The target was the F1 epsilon subunit of ATP synthase from Sporomusa.

Target sequence: MSKTLRLEVMNPDHRVYEGQVSMVIVRATTGEMGILPGHAPLVALLDARPVRIRHEEGELQIPVNGGILLVKPDLVTILSAH

Starting binder sequence: SNMTPEELAEARRYKRKVLRVIDEMYTAAKDEYDALVAAGDEKDAAEIKELEQIMEELTKMRKWILKLP

The predicted pose of the binder on its target:
Amino acid sequence: MSKTLRLEVMNPDHRVYEGQVSMVIVRATTGEMGILPGHAPLVALLDARPVRIRHEEGELQIPVNGGILLVKPDLVTILSAH
Amino acid sequence: SNMTPEELAEARRYKRKVLRVIDEMYTAAKDEYDALVAAGDEKDAAEIKELEQIMEELTKMRKWILKLP
């Protein structure tokens, strides 16, 4: 059984994506990072690059124009700038 | 121009959730910022600056969101 985490991608006025995923790949100002279930807590500033996600059906890209990432062990939240 | 009462209620719930997320992100950034400043290690200067930028961006977003209907 694959482990998953909940991903929420939000704009200030509407939800962009919500789902269970196996990995979230983002471009932070310090470089690209992959976030797996159980990742240690983290807050980071994101570059204006698509968020990549992986799940059982493959990989998906979510357009995000910069933003802020909050990582908890089972929840990743991205709040995108307009 | 005509949201139903249910659509308006959902919009208000979403606005509250976004504000709560901003507060959680701000708290996480502020806690790390305070810890690094207290440690006083010069090697942390870049991370301290990044945390300041995060807090500034969250403050801007909060202000913008409070203007939404």

Every structure and outcome described here was predicted by computation, and none was measured.

Trial 1 made two substitutions in the starting design, the first parent: M25L in helix 1 and L58F in helix 2. Met25 lay against the target's Ile68, Leu70, Thr77 and Leu79, and Leu58 also touched Ile68. The pair ranked far worse and was dropped. Leu25 reached only Leu70 and Leu79, while Phe58 stayed on Ile68. The shorter, branched leucine may have covered this largely nonpolar patch less well, though its effect could not be separated from that of the phenylalanine.

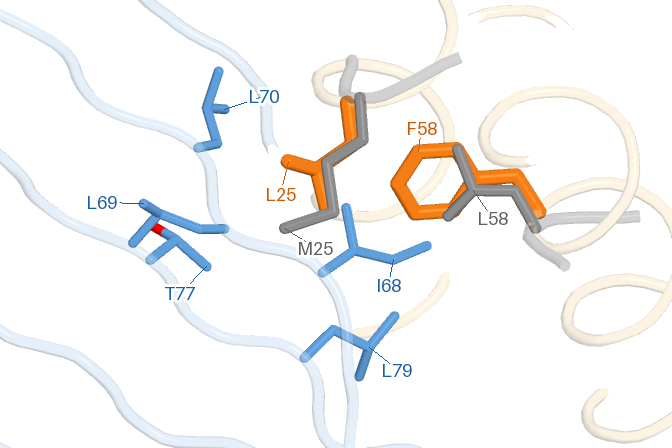
M25L and L58F beside the target's Ile68, Leu70, Thr77 and Leu79, with old side chains in gray, new ones in orange and target residues in blue. Each close-up shows one of several predicted models, with close polar atoms joined by dashes; a bond that most other predictions lack is treated as absent in the text.

Trial 2, W64F, replaced a helix 2 tryptophan that rested on the target's Pro12 and His82. It was predicted to weaken binding greatly, and the parent was kept. The variant could not be placed reliably on the target, so its contacts were unknown. A plain phenyl ring may have lacked the reach or the polar group that this position needed.

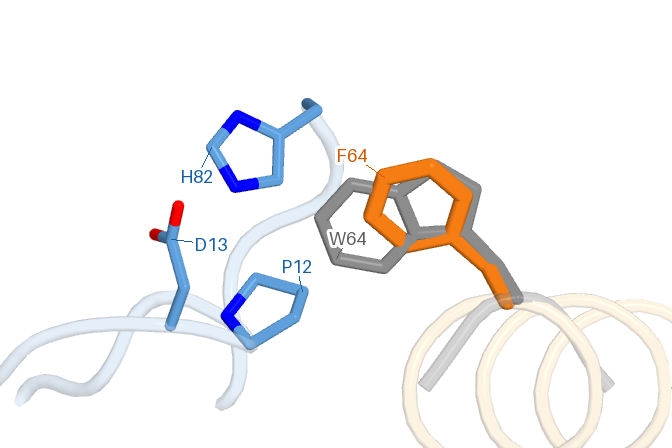
W64F, overlaid on the parent's pose, near the target's Pro12, Asp13 and His82.

Trial 3 was Y14W, in helix 1. Tyr14 nestled against the target's Met10, Asp13, His14 and Arg15 and hydrogen-bonded to the target backbone at Asn11, His14 and Arg15. The variant underperformed in silico by a wide margin and was discarded. No trustworthy model of the complex emerged, but tryptophan is bulkier and has no hydroxyl, so it probably could not reproduce the tyrosine's fit and hydrogen bonding.

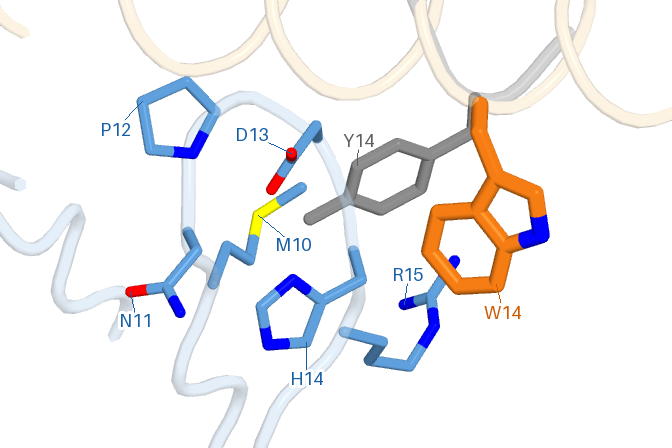
Y14W, superimposed on the parent's pose, with the target's Met10 through Arg15.

Trial 4 combined Y14D, at that same tyrosine, with K17Y. The binder's Lys17 formed a salt bridge with the target's Glu8, touched its Met10 and sat near the like charge of its Arg15. The combination ranked worse and was not retained. Asp14 made a salt bridge with Arg15, Tyr17 hydrogen-bonded to Glu8 while leaning on Glu8 and Met10, and the binder's Trp64 gained contact with the target's Asp13. These interactions apparently did not make up for the packing and backbone hydrogen bonds lost with Tyr14, although either substitution could have contributed.

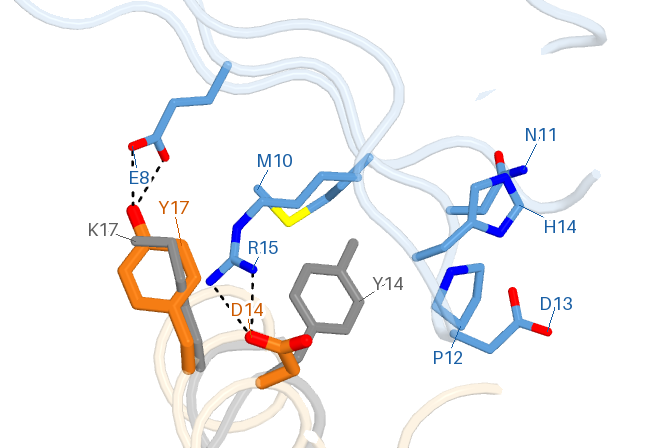
Y14D and K17Y with the target's Glu8 and Met10 through Arg15.

Trial 5, D23H, changed a helix 1 aspartate that had no lasting contact with the target. The variant outperformed the parent in silico and took its place. His23 made no lasting contact either, so the interface did not explain the gain. Histidine may have suited the helix better than aspartate, a poor helix former, or eased repulsion among the binder's acidic residues.

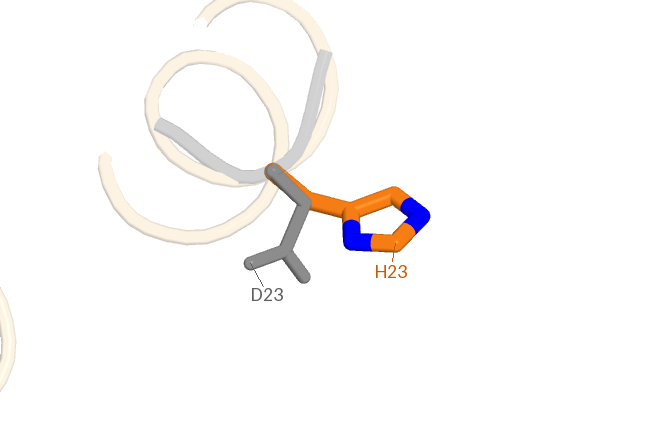
D23H, with no target residue near enough to be drawn.

Trial 6, K17D, reversed the charge of the lysine that paired with the target's Glu8 and lay near its Met10 and Arg15. It was predicted to be tolerated, without benefit, and Lys17 stayed. Asp17 formed a salt bridge with Arg15, and the binder's Met25 picked up the target's Ile78. Because the target offered both charges here, one ion pair seemed able to stand in for the other.

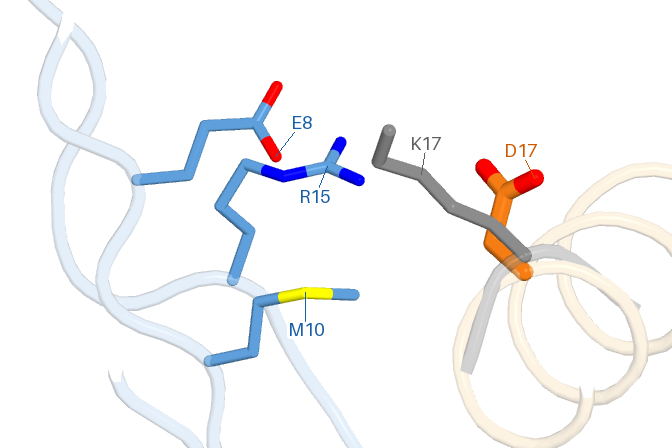
K17D among the target's Glu8, Met10 and Arg15.

Trial 7 introduced E57F in helix 2, where Glu57 only grazed the target's Ile68. The substitution was predicted to strengthen binding and was carried forward alongside D23H. Phe57 lay over the target's Gly67 and Ile68, and the binder's Met61 gained contact with the target's Pro12. Glycine leaves the face of a strand open, and an aromatic ring probably covered that face and the neighbouring isoleucine better than a carboxylate could.

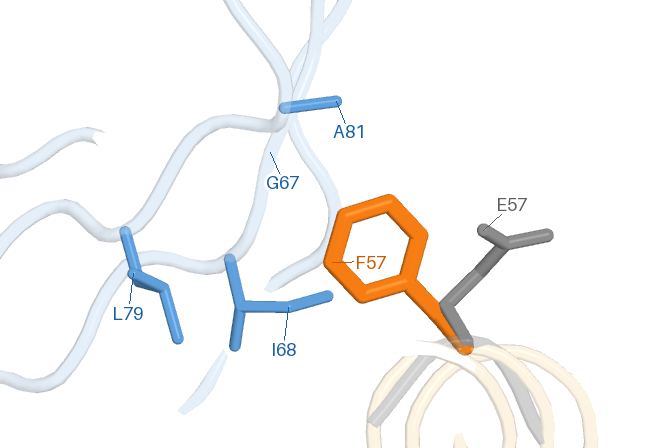
E57F with the target's Gly67, Ile68, Leu79 and Ala81.

Trial 8, I54V, shortened a helix 2 isoleucine that touched the target's Val43, Ala44, Leu45 and Ile68. It ranked about level with the parent and was not adopted. Val54 held on to Leu45 and Ile68 alone, which suggested that a smaller nonpolar side chain was enough at this position.

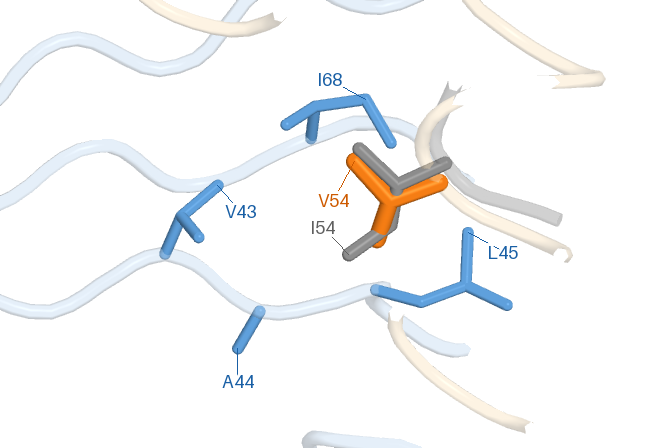
I54V against the target's Val43, Ala44, Leu45 and Ile68.

Trial 9 paired Y14Q with V18Q. Tyr14 made its packing contacts and hydrogen bonds along the target's Met10 to Arg15 stretch, and Val18, a helical turn away, sat on the target's Pro12. The pair was predicted to be highly damaging and was rejected. Gln14 merely brushed Arg15, whereas Gln18 touched Pro12 and hydrogen-bonded to the target backbone at Asn11 and Pro12. The binder's Lys17 and Met61 also came away from the target's Met10 and Leu79, respectively. Loss of the tyrosine was a plausible cause, in line with trials 3 and 4, but V18Q may have shared in it.

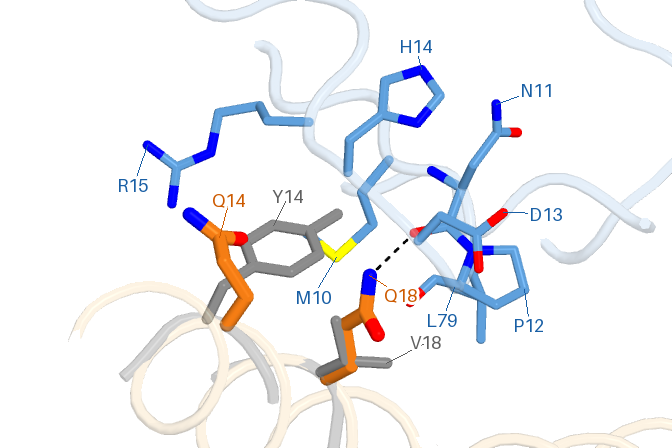
Y14Q and V18Q with the target's Met10 through Arg15 and Leu79.

Trial 10, M25K, replaced the methionine that spanned the target's Ile68, Leu70, Thr77 and Leu79. The variant ranked far worse, so Met25 remained. The prediction settled on no dependable arrangement of the two chains. Lysine is long and flexible like methionine, but burying its charge among mostly nonpolar side chains would be expected to be costly.

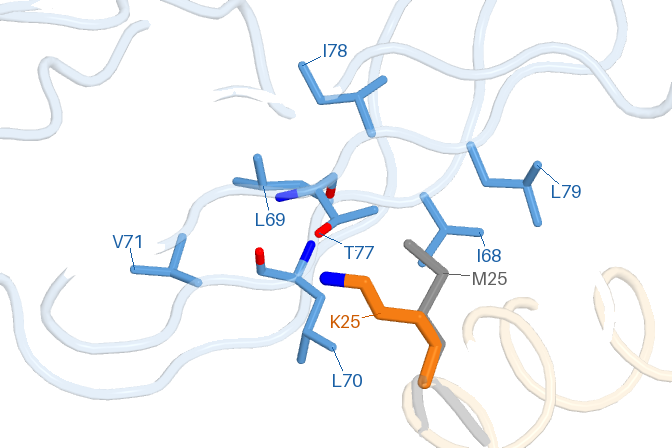
M25K, laid onto the parent's pose, with the target's Ile68 through Val71 and Thr77 through Leu79.

Trial 11 was W64Y, at the tryptophan that in this parent touched only the target's Pro12. It performed about as well as the parent in silico and was not carried forward. Tyr64 kept the proline contact, while the binder's Met61 lost the target's Leu79. Tyrosine and tryptophan both carry a polar group and reach farther than phenylalanine, which might account for the contrast with trial 2. However, no hydrogen bond to the target appeared, and the two trials had different parents.

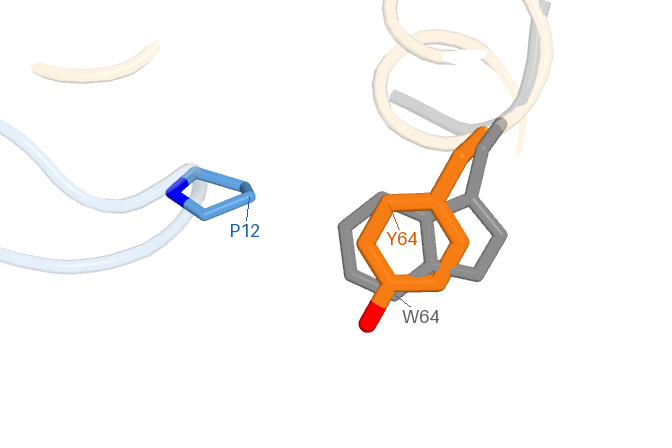
W64Y next to the target's Pro12.

Trial 12, I65M, altered another helix 2 residue in contact with the target's Pro12. Predicted binding was essentially unchanged, and the parent stood. Met65 met the same proline, so this contact did not seem to require isoleucine's particular shape.

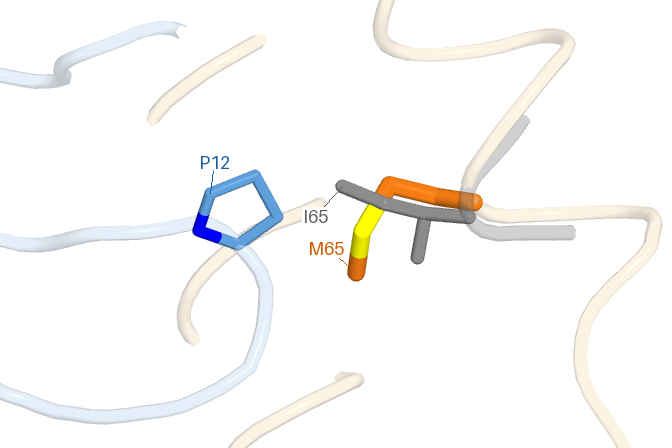
I65M beside the target's Pro12.

Trial 13 made the substitution E56D at a helix 2 position with no persistent target contact. It was predicted to be tolerated but brought no gain, and Glu56 was kept. Asp56 likewise stayed clear of the target, and the same charge on a shorter side chain presumably mattered little there.

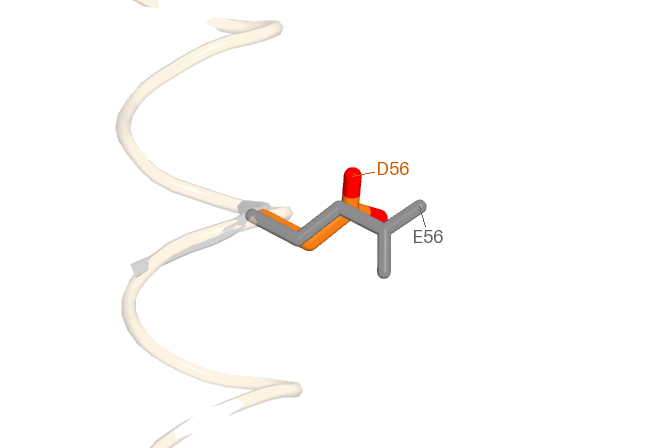
E56D, with no target residue within drawing distance.

Trial 14 combined E24L and E50D. In helix 1, Glu24 formed a salt bridge with the target's Lys72; in helix 2, Glu50 lay against the target's Leu45 and hydrogen-bonded to its backbone. The variant ranked about the same and was set aside. Leu24 only skimmed the target's Leu70 and Lys72, and Asp50 hydrogen-bonded to the target's Thr29 instead. Neither original interaction appeared essential, although opposing effects of the two substitutions could have cancelled.

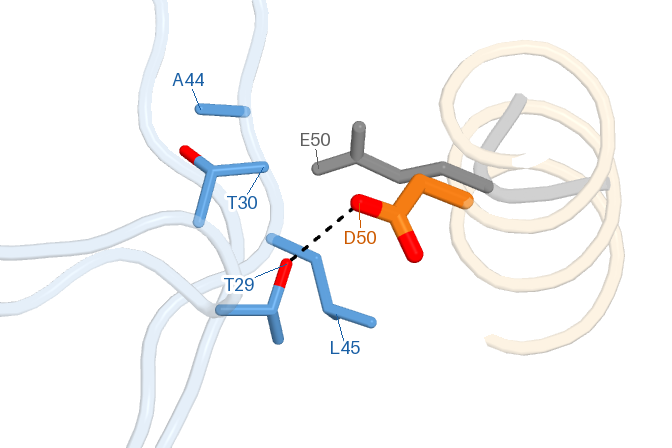
E50D with the target's Thr29, Thr30, Ala44 and Leu45.

Trial 15 enlarged two nonpolar residues through V18I and L51W. Val18 rested on the target's Pro12, and Leu51, in helix 2, had only marginal contact with the target's Val43. The variant underperformed in silico and was dropped. Ile18 reached the target's Met10, Pro12 and Leu79, Trp51 settled on Val43, and the binder's Trp64 gained the target's Ala81. Meanwhile, the binder's Val21 lost Met10, and its Glu50 lost both packing and hydrogen bonding with the target's Leu45. The added bulk may have shifted how the helices sat, but neither substitution was tested alone.

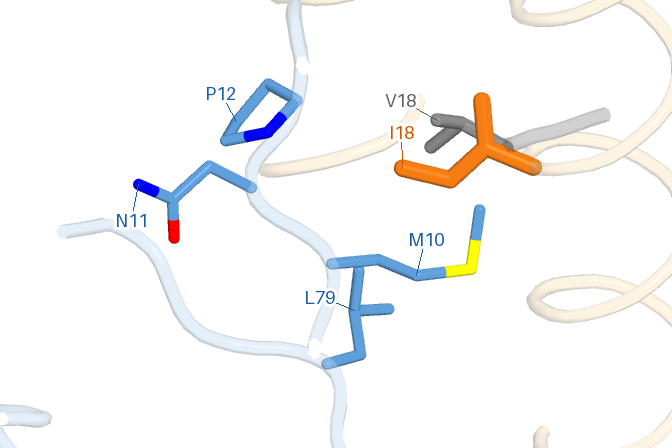
V18I near the target's Met10, Asn11, Pro12 and Leu79.

Trial 16 brought together E47R and I65V, both in helix 2. Glu47 had no consistent target contact, and Ile65 touched the target's Pro12. The pair was predicted to be advantageous, and both substitutions entered the parent. Arg47 hydrogen-bonded to the backbone of the target's Val43, Val65 remained on Pro12, and the binder's Leu68, in the terminal loop, now touched that proline too. Arginine can donate hydrogen bonds to a backbone carbonyl, which a carboxylate cannot, and the smaller valine may have made room for Leu68. Either or both could have produced the gain.

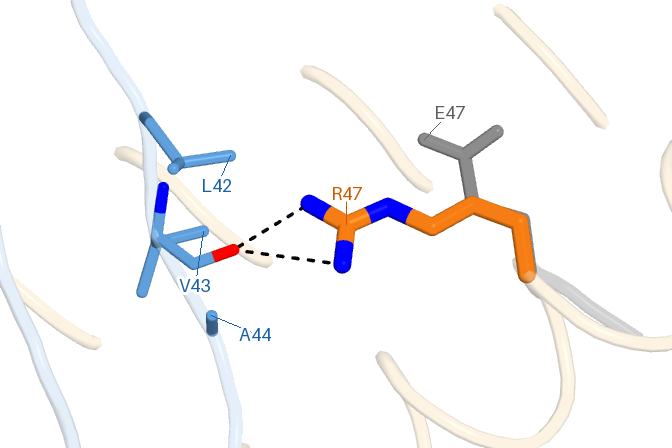
E47R with the target's Leu42, Val43 and Ala44.

Trial 17, M25N, returned to the methionine covering the target's Ile68, Leu70, Thr77 and Leu79. It was predicted to weaken binding and was not kept. Asn25 touched only Ile68 and Leu70. The binder's Val21 and Met61 gained contact with Leu79, while its Val18 lost the target's Pro12. A short polar amide probably covered the patch poorly, consistent with the earlier signs that this position favored a long, uncharged side chain.

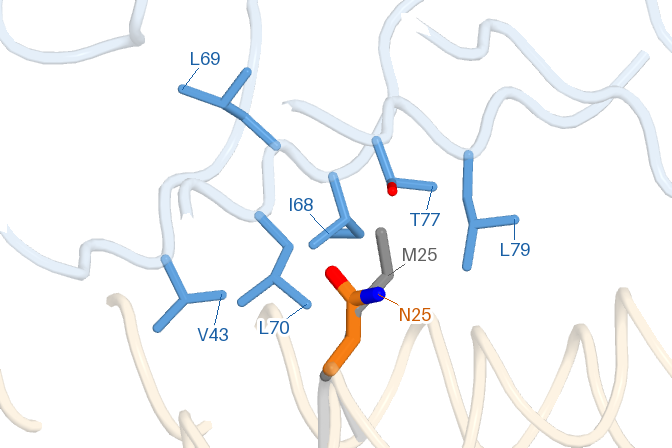
M25N with the target's Val43, Ile68, Leu70, Thr77 and Leu79.

Trial 18, E50V, removed the glutamate that touched the target's Leu45 and hydrogen-bonded to its backbone. The variant ranked on a par with the parent, which was retained. Val50 made only glancing contact with the target's Thr29 and Leu45. As in trial 14, the backbone hydrogen bond seemed to add little, perhaps because water could satisfy the same groups.

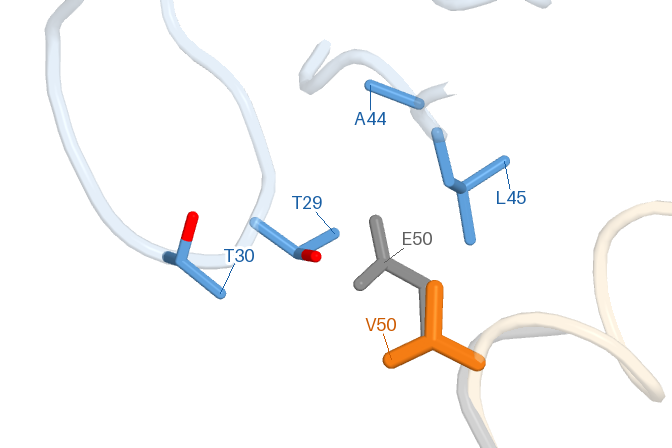
E50V near the target's Thr29, Thr30, Ala44 and Leu45.

Trial 19 was M61Y, at a helix 2 methionine that touched the target's Pro12 and Ala81. It was predicted to leave binding about the same, and Met61 stayed. Tyr61 lay against the target's Pro12, Leu79 and Ser80 and hydrogen-bonded to the Ser80 backbone. The binder's Val21 traded the target's Met10 for Leu79, and the binder's Val18 lost Pro12, so gains around the ring may have been offset along helix 1.

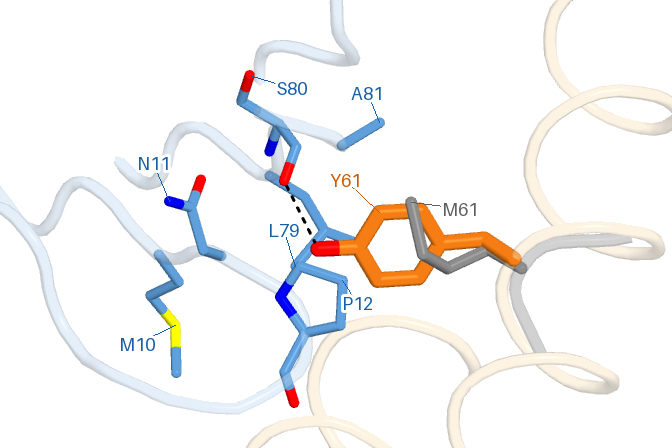
M61Y with the target's Pro12, Leu79, Ser80 and Ala81.

The best design overall was the one from trial 16, which carried D23H, E47R, E57F and I65V. It ranked far better than the starting design, and its interface was predicted with confidence.

Final binder sequence: SNMTPEELAEARRYKRKVLRVIHEMYTAAKDEYDALVAAGDEKDAARIKELEQIMEFLTKMRKWVLKLP

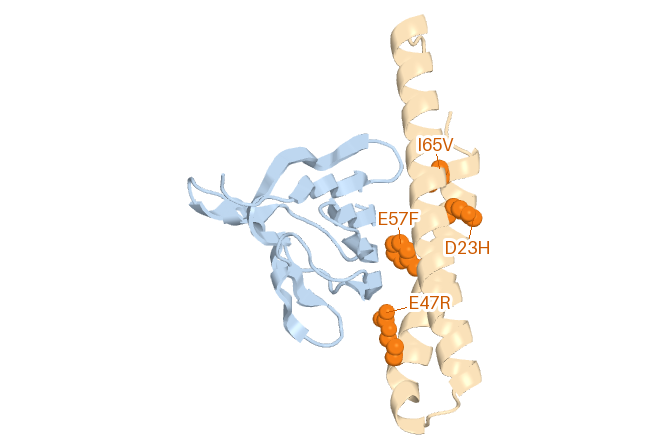
The whole final complex, with the target in pale blue, the binder in pale orange and the side chains that differ from the start as orange spheres.

Against this target, the predictions favored a binder that covered the nonpolar strand surface around the target's Ile68 and Leu79 while holding the loop around its Pro12. On helix 1, they favored tyrosine at position 14, for its packing and its hydrogen bonds to the target backbone, and methionine at 25, for its long nonpolar reach. On helix 2, they favored phenylalanine at 57 over the target's Gly67 and Ile68, and tryptophan or tyrosine at 64 against its Pro12. Isoleucine or valine served at binder position 54, and isoleucine, methionine or valine at 65. Arginine at 47 was favored in company with Val65, and histidine at 23 helped for reasons the contacts did not show.

The predictions were more permissive at binder positions 17, 24, 50 and 61, where contacts could be traded with little effect. They argued against replacing Tyr14, placing a charged or shorter side chain at 25, using phenylalanine at 64, and enlarging 18 and 51 together.